The target is a GNAT family acetyltransferase from Lachnospiraceae.

Target sequence: MITDHNLPLNYIKKENLTGSYQGMRFMFTKEEEGLLVYIWPEPYCFEKTEDAKKTAKLFDFSEEGKLAAIDWMNEQYQARKSEWQSAVDY

Starting nanobody, numbered sequentially along the chain: QVQLVESGGRLVQTGGSLRLSCAASGDTFSILKIGWFRQAPGKEREFVAAIYWSGGLSYYADSVAGRFTISRDNAKNTVALQMNSLKPEDTAIYYCAADLKDPYLRRWAYWGQGTQVTVSS

Predicted complex (target, then binder):
């Protein structure tokens, strides 16, 4: 389960923040006044992954929006678990 | 240089639907994504939706998510905004804008003239 650990908004305000969770990669970005979150399956970085494999959603740039983003990412992980688990298979 | 022209804005009733179109021309290879923004009288411009020019990845403001759909027709160099379940709060001038691949340029560098959408109660 993805948690709020080490996802500081002050960092995201200045830099993209990337990570992964068990075959699902993610990136937090600041977009205009919002928090834009991308998810996609491993193994490639954002730039090398086809856009068709990516999902994006915009949240408020706030602690409340970040918590909503984490909830959404955990929902997506569970709902699409075979996609993320297939990406880590050999 | 990129030129953008919006069309399709009109008066519709609450609960109705409307489809806006944005036609892009000029140096379209320089486009990273096309976005829709809107501005109601006396309010600041706000983001509505965006789509990547290549590949079609899209995202939405929370206020329109689930009601609006952005799409791209690569063959026609157009981007559409399908607006369903319209509310009076959606009344605004709608603009399309181009965000370019070059990171040294300002974000959303090119804008269309706008198209008026009015949602009556």
């Amino acid at each position: 389960m993805i948690t709020d650990h080490n996802l500081p908004l002050n960092y995201i305000k200045k830099e993209n923040l990337t990570g992964s969770y068990q075959g699902m990669r993610f990136m937090f970005t600041k977009e205009e006044e919002g928090l834009l979150v991308y998810i996609w399956p491993e193994p490639y970085c954002f730039e090398k992954t086809e856009d068709a494999k990516k999902t994006a959603k915009l949240f408020d740039f706030s602690e409340e929006g970040k918590l909503a983003a984490i909830d959404w990412m955990n929902e997506q992980y569970q709902a699409r678990k075979s996609e993320w688990q297939s990406a880590v298979d050999y | 240089q990129v030129q953008l022209v919006e069309s399709g804005g009109r008066l519709v009733q609450t609960g109705g639907s409307l489809r806006l179109s944005c036609a892009a021309s000029g140096d379209t290879f320089s486009i990273l994504k096309i976005g829709w923004f809107r501005q109601a009288p006396g309010k600041e411009r706000e983001f509505v939706a965006a789509i990547y020019w290549s590949g079609g990845l899209s995202y939405y403001a929370d206020s329109v998510a689930g009601r609006f759909t952005i799409s791209r027709d690569n063959a026609k160099n157009t981007v559409a905004l399908q607006m369903n379940s319209l509310k009076p709060e959606d009344t605004a001038i709608y603009y399309c804008a181009a965000d370019l691949k070059d990171p040294y340029l300002r974000r959303w560098a090119y804008w269309g003239q706008g198209t008026q959408v009015t949602v009556s109660s």

Every structure and effect on binding described here is a computed prediction, not a measurement.

The first candidate is K33R/W108Y, which would seem to leave predicted affinity higher. In CDR1, R33 keeps the salt bridge that lysine made with the target's E31. In CDR3, W108 only grazed the target's E31 and E32, whereas Y108 lies against E32 and hydrogen-bonds to it. The binder's F47 and Y59 also settle against E32, and Y59 moves its hydrogen bond there from E31. Neither mutation can be credited alone, and the pair becomes the reference.

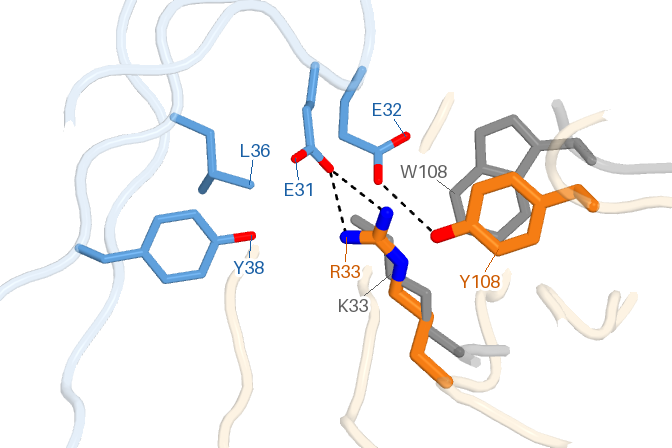
K33R/W108Y beside the target's E31, E32, L36 and Y38, with old side chains gray, new ones orange and target residues blue. Dashes in these pictures mark polar contacts in a single prediction; the description keeps to bonds found in a majority of the models.

For the G55M variant, predicted affinity declines sharply. This CDR2 glycine just brushes the target's D51 and A52, and with methionine the nanobody has no reliable placement. There may be too little room for a long side chain.

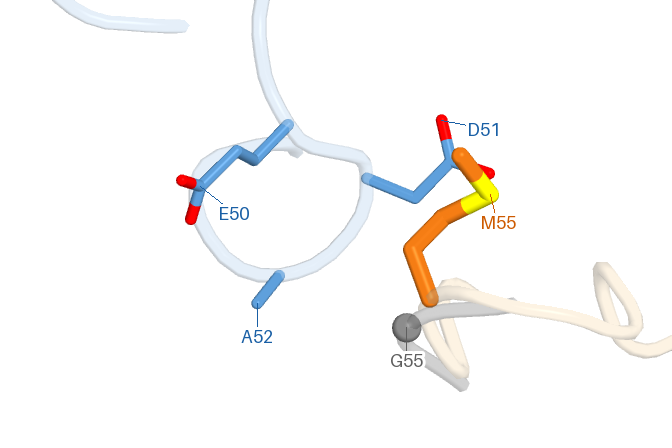
G55M laid onto the reference pose, near the target's E50, D51 and A52.

The computed verdict on R33Y is greatly reduced binding, and the complex becomes uncertain. A neutral ring cannot reproduce arginine's salt bridge with the target's E31, which probably explains the loss.

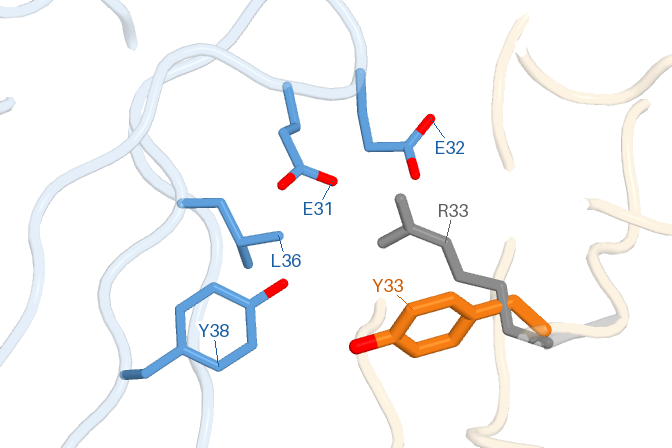
R33Y laid onto the reference pose, with the target's E31, E32, L36 and Y38.

Carrying S54Y, the binder is predicted to be badly impaired relative to the reference. The CDR2 serine makes only glancing contact with the target's D51. Tyrosine yields no dependable pose, perhaps because its ring crowds the edge of the loop.

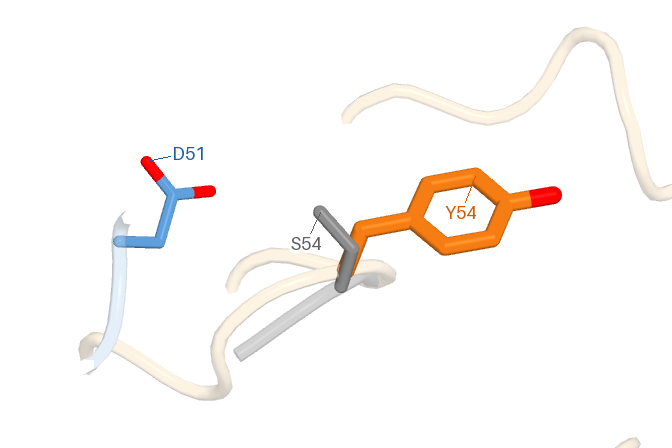
S54Y overlaid on the reference pose beside the target's D51.

With G55L, the modelled complex appears far less stable than the reference. Like methionine, leucine leaves no convincing pose where glycine skimmed the target's D51 and A52. Bulk may be the problem, or the loop may need a backbone shape that glycine adopts most easily.

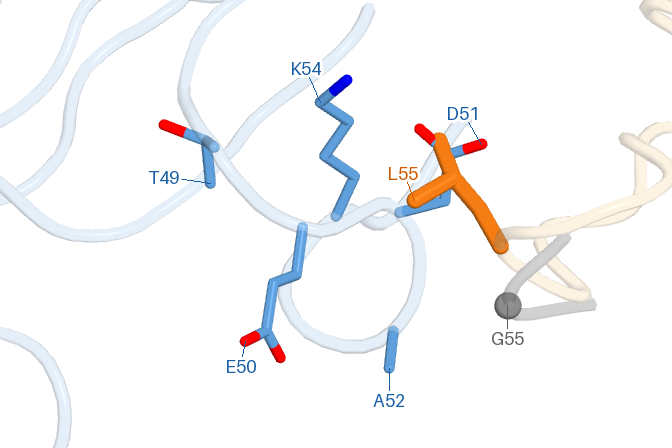
G55L laid onto the reference pose, among the target's T49, E50, D51, A52 and K54.

It would seem that G56A leaves predicted affinity much higher. This CDR2 glycine had no lasting contact, but alanine rests against the target's D51 and A52. Nearby, the binder's S54 now packs against D51 and hydrogen-bonds to it. The binder's L57 and Y59 give up packing with the target's A56 and E32, respectively. The added methyl plausibly fills a small gap and steadies the loop. G56A joins the reference.

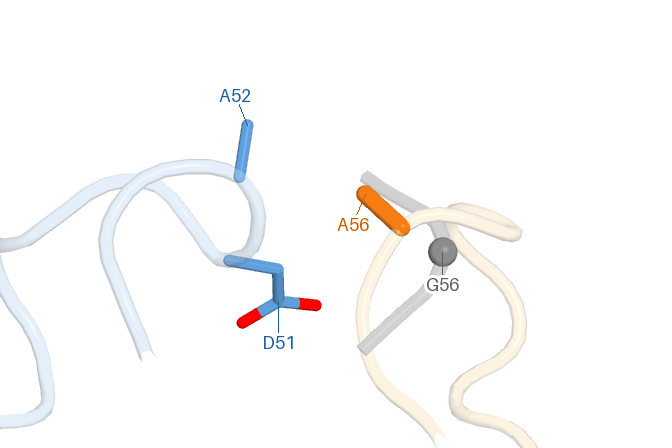
G56A with the target's D51 and A52.

For the S58Y/Y59L variant, computed affinity falls steeply. In the reference CDR2, S58 hardly reaches the target's A56, while Y59 lies over its L36 and A56 and now hydrogen-bonds to its E33. The variant cannot be placed with confidence. Leucine lacks the hydroxyl for that bond, though the added bulk at 58 could also be responsible.

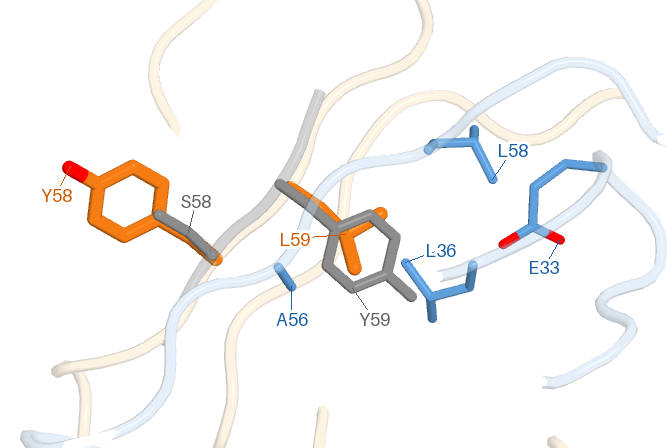
S58Y/Y59L with the target's E33, L36, A56 and L58.

The predicted verdict on L57N is much weaker binding. In CDR2, L57 nestles among the target's Y38, D51, K54 and T55, and asparagine leaves the pose in doubt. A polar amide is probably a poor substitute for a hydrocarbon against the tyrosine ring and the nonpolar parts of its neighbors.

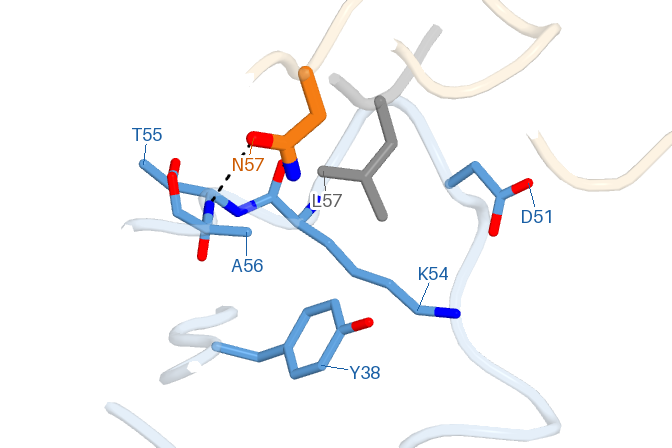
L57N amid the target's Y38, D51, K54, T55 and A56.

Carrying Y52L/Y59V, the binder is expected to bind far less well than the reference, and no trustworthy pose emerges. Y52, in CDR2, both packs against and hydrogen-bonds to the target's Y38, while Y59 reaches the target's E33, L36 and A56. Both replacements lose a ring and a hydroxyl, so their effects cannot be separated.

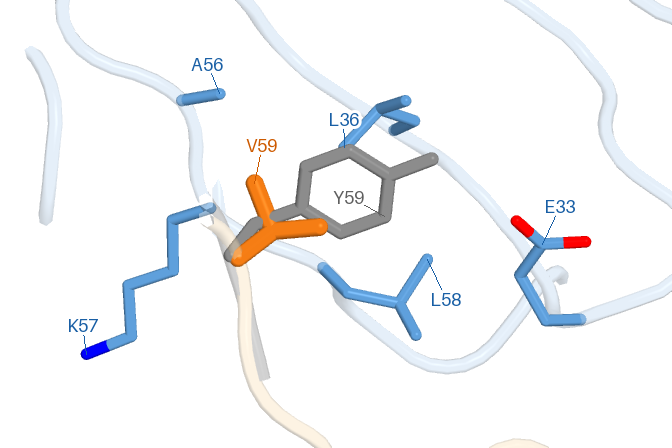
Y59V laid onto the reference pose, with the target's E33, L36, A56, K57 and L58.

With L57V, the predicted complex looks much less stable than the reference. Valine still touches the target's D51 and K54 but loses Y38 and T55. Being hydrophobic is apparently not enough, since the shorter side chain does not span the patch.

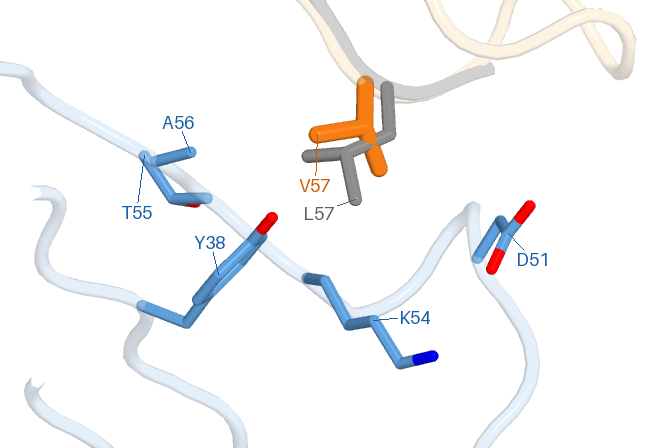
L57V with the target's Y38, D51, K54, T55 and A56.

R33W would seem to leave modelled affinity far lower. Tryptophan has no charge to offer the target's E31 and, like tyrosine, gives no reliable complex. Both results suggest that this position needs a flexible cation rather than a broad ring.

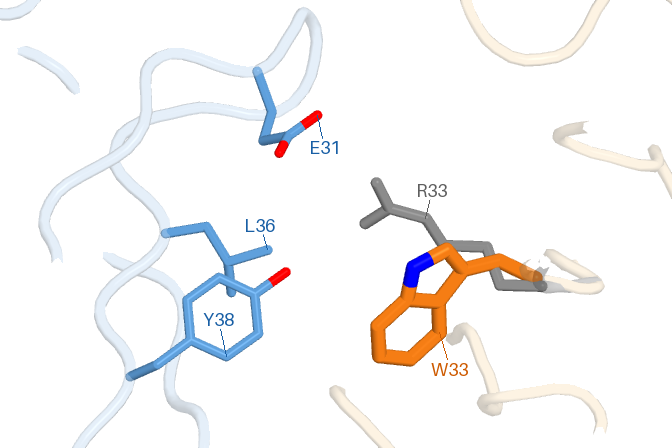
R33W overlaid on the reference pose, near the target's E31, L36 and Y38.

For the S54R/L57P variant, predicted affinity drops heavily and the binding mode is unresolved. Arginine might in principle pair with the target's D51, but it replaces a small serine already hydrogen-bonded there. Proline removes leucine's reach toward the target's Y38 and constrains the backbone. Either could be the cause.

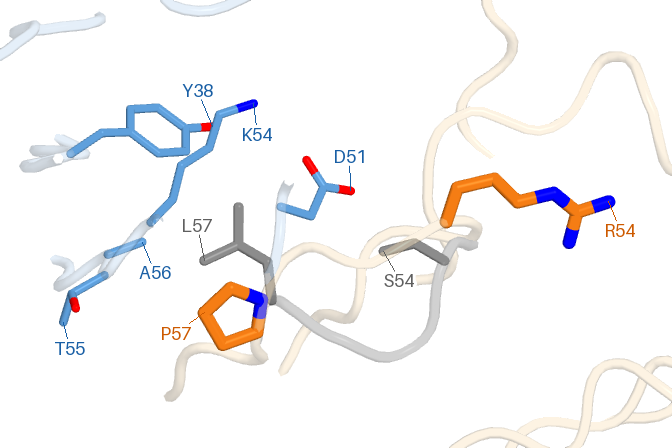
S54R/L57P laid onto the reference pose, with the target's Y38, D51, K54, T55 and A56.

The computed verdict on Y52D/Y108D is severely reduced binding, with no credible placement. Position 52 loses the ring that met the target's Y38, while Y108, in this reference, only grazes the target's E33. Both aspartates bring negative charge toward an acidic surface, so repulsion may compound the lost packing.

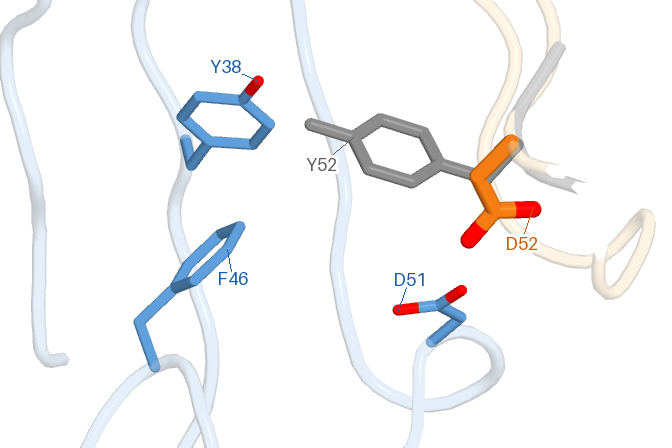
Y52D laid onto the reference pose, near the target's Y38, F46 and D51.

Carrying Y52I/Y59S, the binder is predicted to be strongly impaired relative to the reference, and its pose is uncertain. Isoleucine's side chain cannot hydrogen-bond to the target's Y38. Serine keeps a hydroxyl at 59, but is probably too short to reach the target's E33 or cover its L36 and A56. Again, the blame cannot be divided.

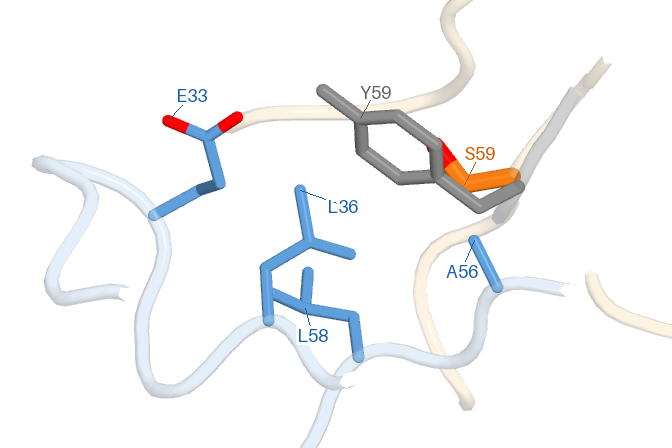
Y59S overlaid on the reference pose, with the target's E33, L36, A56 and L58.

With D99K, the modelled complex appears more stable than the reference. The CDR3 aspartate had no consistent contact, whereas lysine forms a salt bridge with the target's E31. The binder's R107 loses its own bridge to E31, and its Y59 and Y108 gain packing against the target's E32. Since one bridge replaces another, the benefit may owe much to removing a negative charge near the glutamates. D99K is carried forward.

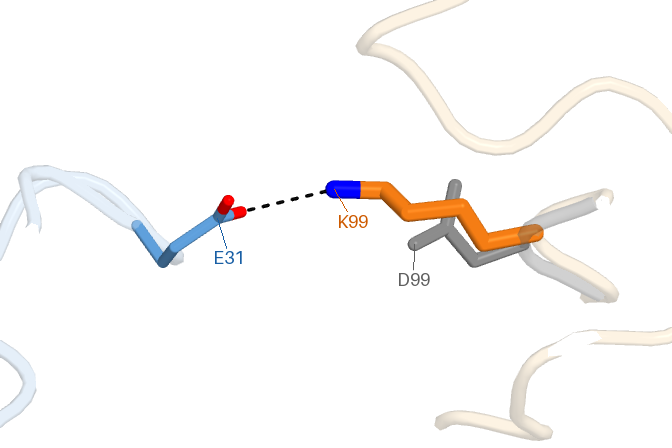
D99K beside the target's E31.

It would seem that L57I/Y108M leaves predicted affinity much lower. Isoleucine, like valine, holds the target's D51 and K54 but misses Y38 and T55, which suggests that leucine's shape matters as well as its size. Methionine barely reaches the target's E32, where Y108 packed and hydrogen-bonded. Both losses may contribute.

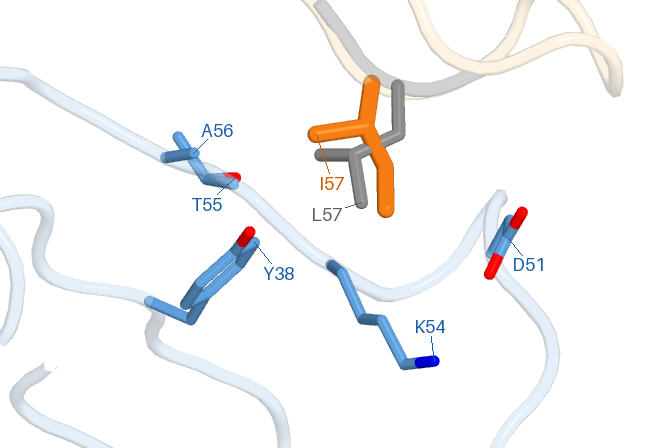
L57I with the target's Y38, D51, K54, T55 and A56.

The best design overall carries K33R/G56A/D99K/W108Y. It has a confidently modelled interface and is predicted to bind far better than the starting nanobody.

Final sequence: QVQLVESGGRLVQTGGSLRLSCAASGDTFSILRIGWFRQAPGKEREFVAAIYWSGALSYYADSVAGRFTISRDNAKNTVALQMNSLKPEDTAIYYCAAKLKDPYLRRYAYWGQGTQVTVSS

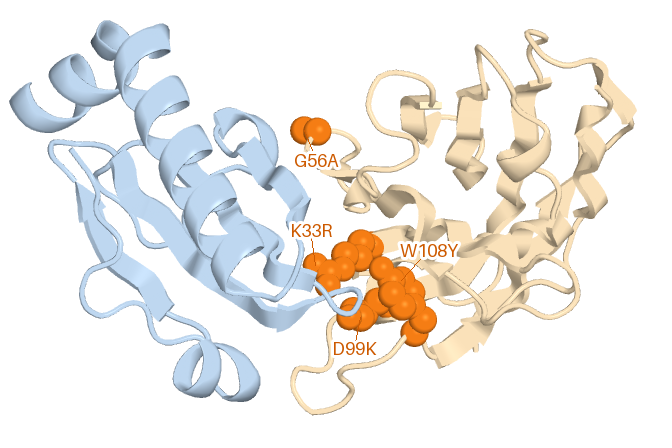
The final complex, with the target pale blue, the binder pale orange and side chains that differ from the start as orange spheres.

For this target, the predictions favor positive charge facing E31, supplied by the binder's R33 and K99, with R33 also hydrogen-bonding to the target's Y38. They favor tyrosines at binder positions 52, 59 and 108, where a ring can pack and a hydroxyl can hydrogen-bond: Y52 meets the target's Y38, and Y59 and Y108 meet its E32. These tyrosines were only changed in paired mutations, so their individual importance is less certain. The framework residue F47, never varied, adds packing against the target's E32 and L58.

Around the target's D51 and A52, the predictions favor a compact CDR2, with serine at 54, glycine at 55 and alanine at 56. Binder position 57 does best with leucine, which spans the target's Y38, D51, K54 and T55. The changes to avoid are bulk at binder positions 54 and 55, aromatic rings at 33, polar or beta-branched side chains at 57 and, probably, negative charge facing this acidic surface.